We started from a nanobody of 118 residues that had no settled way of sitting on its target, a PepSY domain-containing protein from Bacillaceae. Every structure here was predicted, and every verdict on binding was computed from those structures rather than measured.

The starting nanobody: QVQLQESGGGLVQAGGSLRLSCAASGYPADKLINGWYRQAPGKEREFVAAIEPNGTTDYADSVKGRFTISRDNAKNTVYLQMNSLKPEDTAVYYCAARSFLSSRWAYWGQGTQVTVSS

The target: MQIGTRIIYNPYTGYVLNNSLYQMEGALRDDLRPDKIEFIDLPYGYNENHFDTAIEYHVDVETKTIVVDAYIDPETGEIVYNNTAKP

Structure prediction before any mutation:
């Protein structure tokens, strides 16, 4: 059985929560514990431009789609940041 | 340029331990999913363990309780601690990395041989 990725996100800001739902210490950012969460299920093997090397991403809350904010350029090996990226 | 370099393989008696290292360069190891695969002669490459950016780990059933994956972010290095080794653990071990957004492992090391005798 092959199971795809569930992306859990803040439906107000688009922030992806998958790496932020654990115990922590320190100041809590406002967008890490919203009163509501939503998710997108991606099928196994799903791939889009730069997904293979993406290191930062968010959900566009209007379209409910994944947007890559930073990726590793496969030709140069350098990290590329998308200037349309949110915080 | 992204590179993964394994080390720490070798010959060990059954019941023994080894620690494999995967030095990553060209990307922050805590921004990708890092994993270990192994391939024994005449067999398909099989999943061993993975660690996510948040530290969450996953293991193949055949190694649960015996193997531990970990990451040292300061050294940009992923480790596989292998305890209670068995002859069936004999394989070439590869480290790999992929984006959280993709099921495809984009980066692979060259592999390190682990041989368990007894």
């Amino acid at each position: 059985m092959q199971i795809g990725t569930r992306i859990i996100y803040n439906p107000y800001t688009g922030y992806v929560l998958n790496n932020s739902l654990y115990q922590m210490e320190g100041a809590l950012r406002d967008d890490l514990r919203p009163d509501k969460i939503e998710f997108i299920d991606l099928p196994y093997g799903y791939n889009e431009n730069h997904f293979d090397t993406a290191i930062e991403y968010h959900v566009d809350v209007e379209t409910k789609t994944i947007v890559v904010d930073a990726y590793i350029d496969p030709e140069t090996g350098e990290i590329v940041y998308n200037n349309t990226a949110k915080p | 340029q992204v590179q993964l370099q394994e080390s720490g393989g070798g010959l060990v008696q059954a019941g023994g331990s080894l620690r494999l290292s995967c030095a990553a360069s060209g990307y922050p190891a805590d921004k990708l999913i890092n994993g270990w695969y192994r391939q024994a002669p005449g067999k398909e490459r099989e999943f061993v363990a993975a660690i996510e950016p948040n530290g969450t780990t996953d293991y193949a059933d055949s190694v649960k309780g015996r193997f531990t994956i970990s990451r040292d972010n300061a050294k940009n290095t992923v480790y596989l601690q292998m305890n209670s080794l068995k002859p069936e653990d004999t394989a070439v071990y590869y480290c790999a990395a992929r984006s959280f957004l993709s099921s495809r492992w984009a980066y692979w090391g060259q592999g390190t041989q682990v041989t368990v005798s007894s």

Residues were numbered sequentially along each chain, with no antibody scheme. Each mutant was built on the best design so far, the incumbent, and compared with it.

The first mutant combined K31H in the binder's CDR1 with S99H and S103V in its CDR3. With no reliable pose, none of the old residues had known partners. Following these swaps, the complex showed impaired predicted binding. The mutant found no reliable pose either, so contacts offered no explanation.

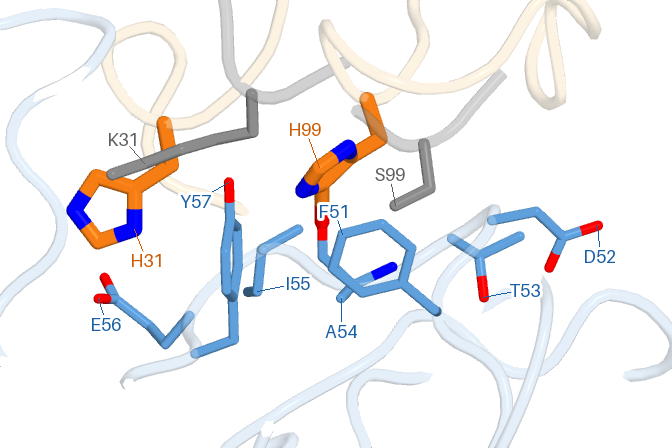
The binder's S99H and K31H near target residues F51 to Y57, with old side chains in gray, new ones in orange and target residues in blue. In every panel, a dashed line is a polar contact in that particular model; the text follows the consensus of the predictions, so the two can differ.

Next came Y27L in CDR1, trading an aromatic ring with no assigned contacts for a smaller aliphatic side chain. Applied to this binder, it was predicted to be detrimental. The placement stayed uncertain, so we could not say what the tyrosine had offered.

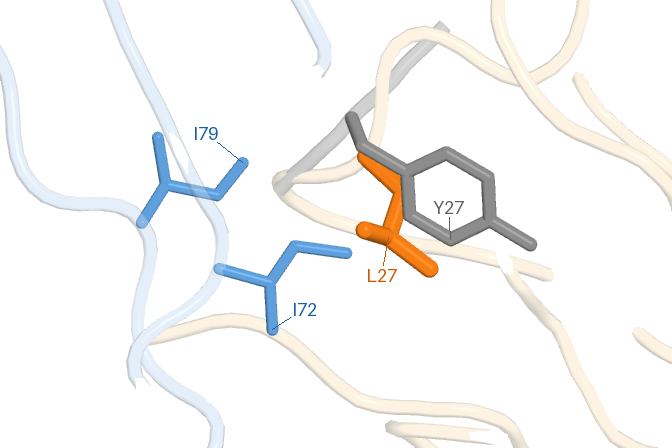
Y27L near the target's I72 and I79, with the old binder laid onto the new pose.

Then S103V was tried alone, replacing a CDR3 serine whose partners were still unknown. Predicted binding worsened. The model again could not place the binder, but this swap was evidently unfavorable even without the two histidines.

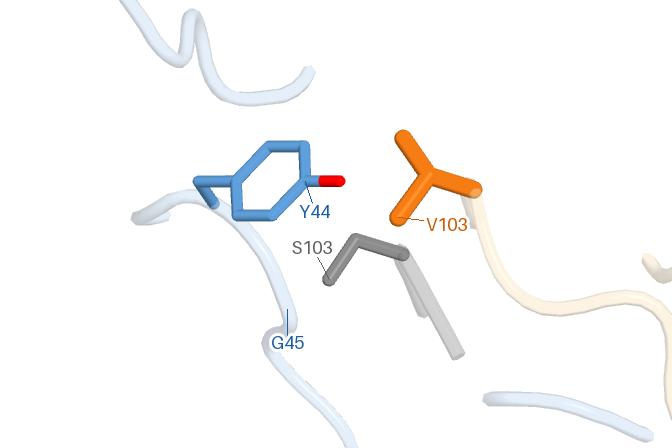
S103V near the target's Y44 and G45.

K31T and L32M changed two neighbors in CDR1, neither with an established contact. This pair came out as probably looser than the incumbent. No dependable pose emerged, and the two effects could not be separated.

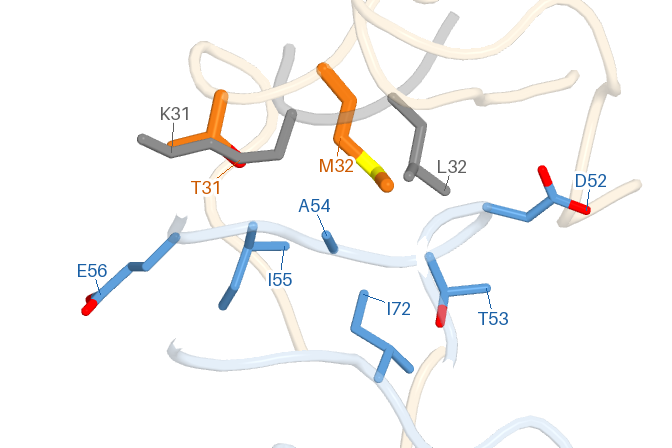
L32M and K31T near the target's D52 to E56 and I72.

S99W put the largest side chain in place of a small CDR3 serine, also without known partners. Following the swap, modelled binding was impaired. There was no trustworthy interface to interpret, and the starting design remained the incumbent.

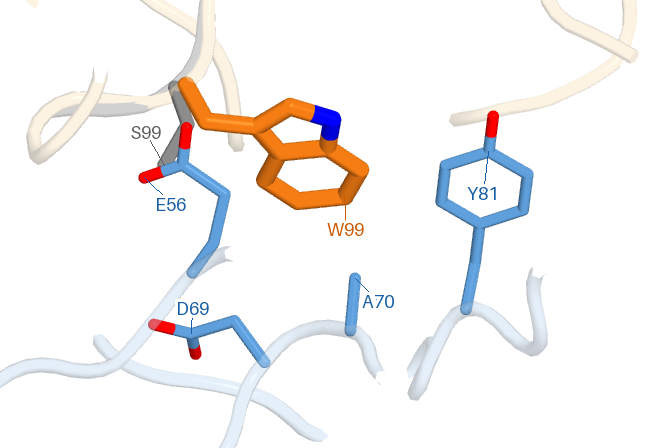
S99W near the target's E56, D69, A70 and Y81, with the old binder laid onto the new pose.

The next mutant paired G26P in CDR1 with Y107L in CDR3, where neither old residue could be assigned a contact. Together they were predicted to be beneficial, and the binder now took a definite pose. Its L107 rested against the target's T53 and P74, while its P26 only grazed the target's G77. Leucine may have suited that small, largely nonpolar patch, and proline may have stiffened CDR1, but neither was tested alone. Both were carried forward.

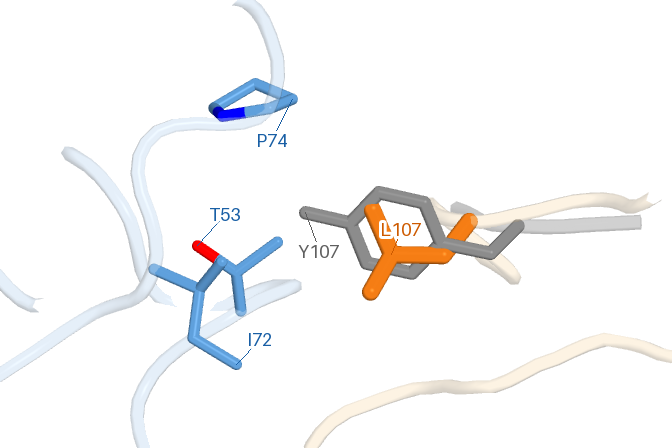
Y107L with the target's T53, I72 and P74.

On that new incumbent we saw S99N. The binder's serine had hydrogen-bonded to the backbone of the target's F51 and A54, made a backbone-to-backbone bond with D52, and lain against D52, T53 and A54. Predicted binding with S99N improved, and the swap was kept.

Asparagine retained the bonds to the target's F51 and D52 and packed against both, giving up T53 and A54. Elsewhere, the binder's K31 gained a salt bridge to the target's E56. The binder's F100 left the target's T5 and I7, while its L101 left I66 and gained packing and a backbone hydrogen bond at T5. The benefit may therefore have come from reseating the loop as much as from the amide itself.

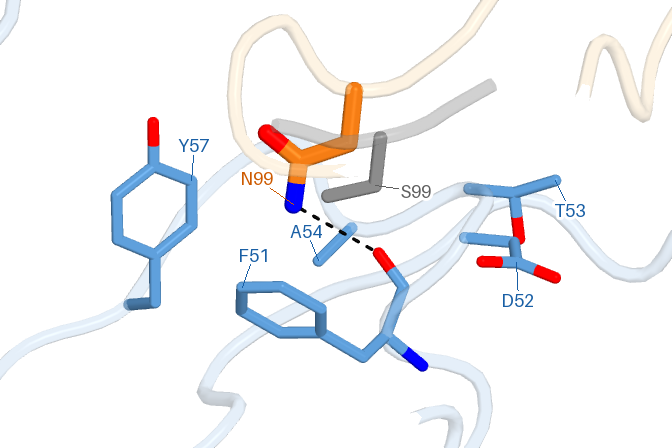
S99N with the target's F51, D52, T53, A54 and Y57.

S102Y changed a CDR3 serine that touched and hydrogen-bonded to the target's D52. This one was flagged as probably far looser than the incumbent, and the pose became unreliable. Tyrosine also carries a hydroxyl, but at the end of a long ring, so it probably could not reproduce serine's close approach to the aspartate.

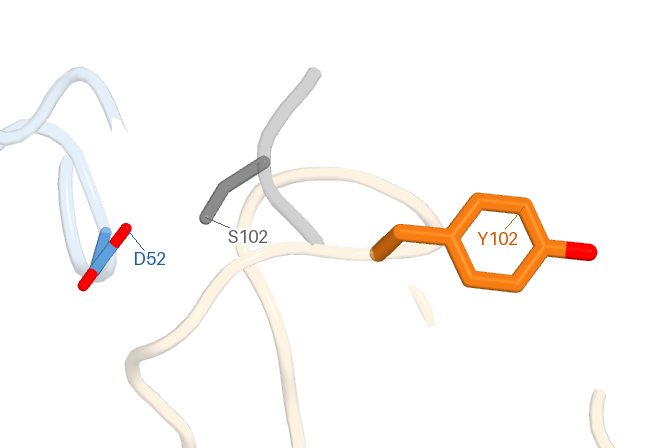
S102Y near the target's D52, with the mutant laid onto the earlier design's pose.

Back in CDR1 came K31I and L32I. Both old residues lay against the target's I55, and the lysine formed the salt bridge with E56. Following these swaps, the complex showed greatly impaired predicted binding, with no dependable pose. Losing the charge might have contributed, as might two adjacent beta-branched residues constraining the loop; the mutant could not distinguish these.

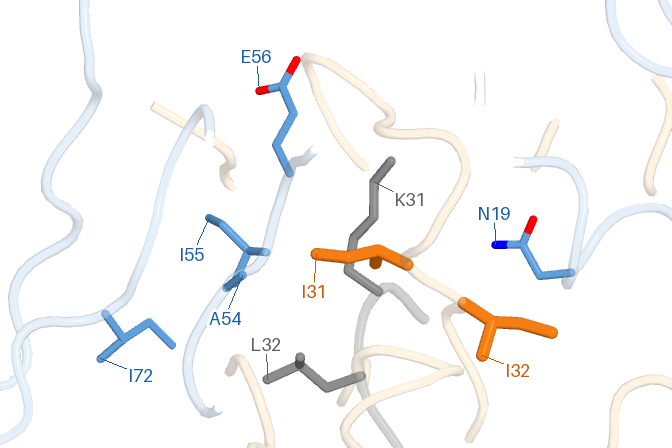
K31I and L32I near the target's N19, A54, I55, E56 and I72.

The next mutant carried P28I and L32Y in CDR1 and F100P in CDR3. The binder's P28 had no consistent contact, its L32 leaned on the target's I55, and its F100 lay against the target's N18 and N19. Applied together, the swaps were predicted to be strongly beneficial, and all three entered the incumbent.

The new I28 met the target's I72, a natural hydrophobic pairing. The new Y32 packed on the target's T53 and hydrogen-bonded to the backbone of T53 and A54, while P100 merely brushed the target's N19. The binder's Y27 moved from the target's I72 to I55, adding a hydrogen bond to the backbone there. Meanwhile the binder's N99 stopped packing on the target's F51, and the salt bridge from K31 disappeared, so that bridge was dispensable here. Two tyrosines gripping the target's main chain offered a plausible reason for the gain, though no single swap could claim it.

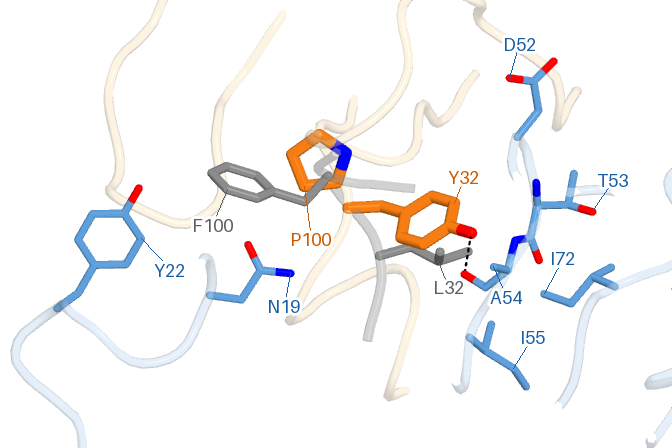
L32Y and F100P with the target's N19, Y22, D52 to I55 and I72.

Then came Y32M with A106V. The binder's tyrosine held those backbone bonds to the target's T53 and A54, and its CDR3 alanine lightly touched the target's D52, T53 and P74. Computed binding worsened sharply. Methionine still lay against the target's T53 but made neither hydrogen bond, and the binder's Y27 lost its bond to I55 too. Valine packed against the target's D52 and T53. The missing hydrogen bonds were a likely cause, although valine's extra bulk could have shared the blame.

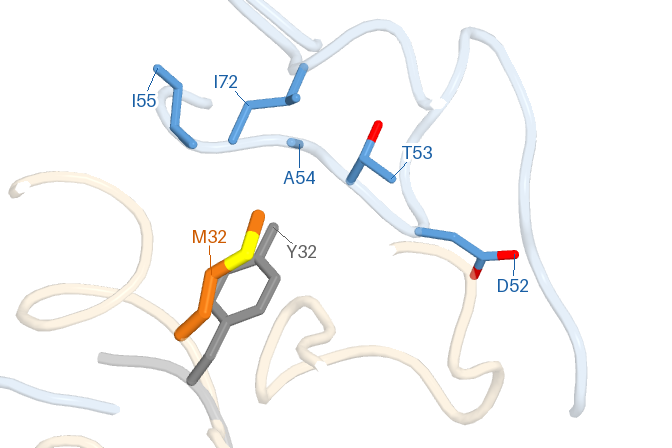
Y32M with the target's D52 to I55 and I72.

A106Y and L107K changed that same lightly touching alanine and the leucine beside it, which sat on the target's T53, I72 and P74. The pair was judged probably far looser than the incumbent. The new tyrosine packed on the target's T53 and P74 and bonded to the P74 backbone, and the binder's Y32 gained contact with I55. But the lysine found no lasting partner, and the binder's Y27 again lost its bond to the target's I55. The new contacts apparently could not repay those losses.

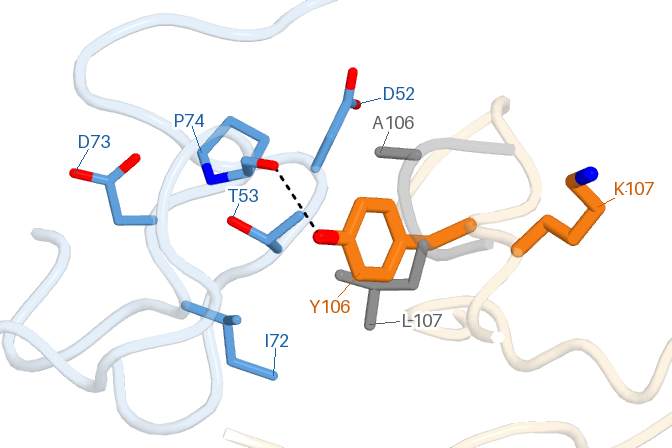
A106Y and L107K with the target's D52, T53, I72, D73 and P74.

L107P altered that leucine alone, with its contacts to the target's T53, I72 and P74. Following the swap, predicted binding was severely impaired. Proline, like lysine, made no consistent contact. This suggested that the patch needed a nonpolar side chain with leucine's reach, though proline could also have distorted the backbone.

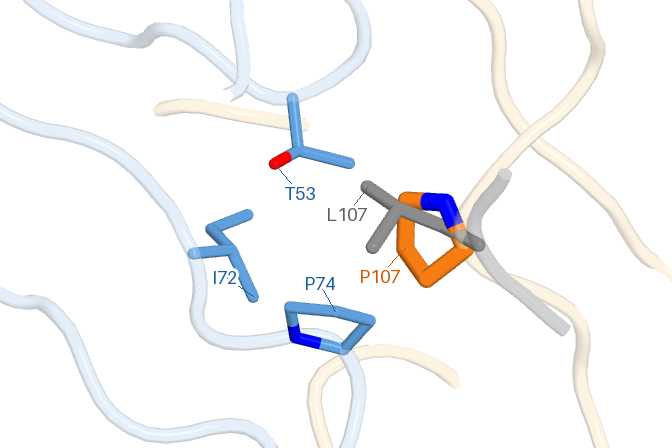
L107P with the target's T53, I72 and P74.

L101F enlarged a CDR3 leucine that nestled among the target's T5, I7, N18, F51 and Y57 and made a backbone hydrogen bond to T5. The swap was predicted to be strongly detrimental. Yet phenylalanine kept all those contacts and added the target's V16, so the contacts did not explain the loss. Perhaps the flat, rigid ring fitted the pocket less comfortably.

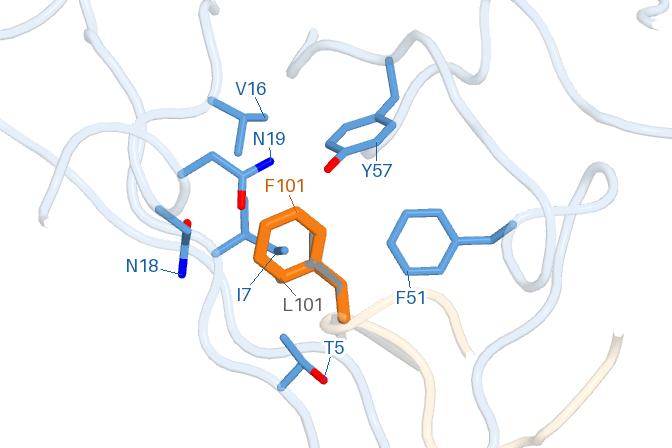
L101F with the target's T5, I7, V16, N18, N19, F51 and Y57.

L101W, S102I and S103T changed three consecutive binder residues: the leucine in that pocket, the serine bonded to the target's D52, and the serine lying against the target's Y44. Modelled binding worsened greatly, and no reliable pose survived. The swaps could not be separated, but the result agreed with the earlier costs of enlarging binder positions 101 and 102.

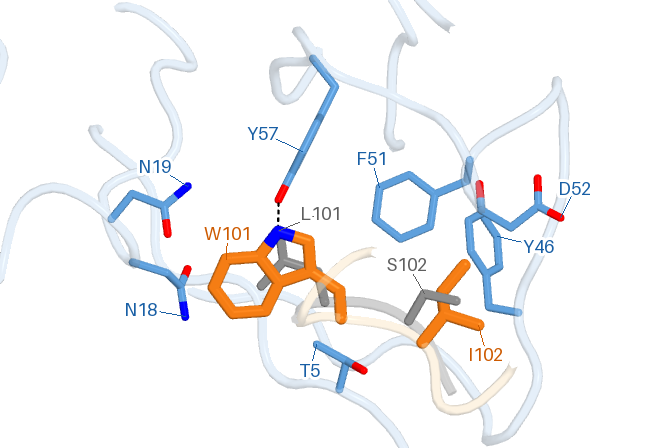
L101W and S102I near the target's T5, N18, N19, Y46, F51, D52 and Y57.

N99S returned the binder's asparagine, which hydrogen-bonded to the backbone of the target's F51, to the original serine. The reversion came out as probably far looser than the incumbent. Serine now only skimmed the target's D52. It had reached the F51 backbone in an earlier design, so the remodelled interface seemed to need asparagine's extra length.

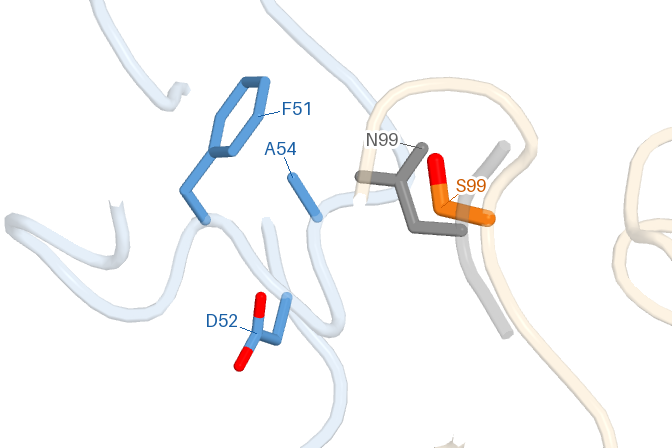
N99S with the target's F51, D52 and A54.

The best design overall thus carried G26P, P28I, L32Y, S99N, F100P and Y107L. It had a confidently modelled interface and was predicted to bind far better than the start.

Its sequence: QVQLQESGGGLVQAGGSLRLSCAASPYIADKYINGWYRQAPGKEREFVAAIEPNGTTDYADSVKGRFTISRDNAKNTVYLQMNSLKPEDTAVYYCAARNPLSSRWALWGQGTQVTVSS

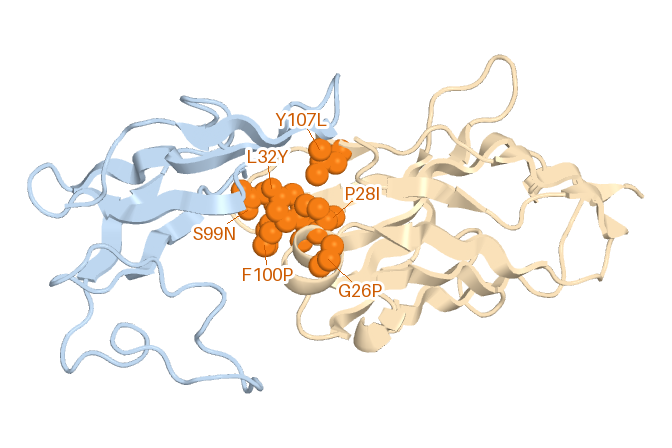
The whole final complex, with the target in pale blue, the binder in pale orange and the side chains that differ from the start as orange spheres.

So what did this target want? The predictions favored hydrogen bonds to its backbone between F51 and I55, supplied by tyrosines at binder positions 27 and 32 and asparagine at 99. The target's D52 took a hydrogen bond from the binder's small S102 and a salt bridge from its R104, which was never varied. The binder's S103 lay against the target's Y44, and its framework Q1 and Q3, also untested, met the target around G77.

The predictions also favored medium-sized aliphatic side chains: leucine at binder position 101 in the pocket around the target's I7, F51 and Y57, leucine at 107 on the target's T53, I72 and P74, and isoleucine at 28 against I72. They argued against aromatic rings at binder positions 101 and 102, serine at 99 and proline at 107. Less certainly, since those swaps came in pairs, they disfavored lysine at 107, methionine at 32 and extra bulk at 106.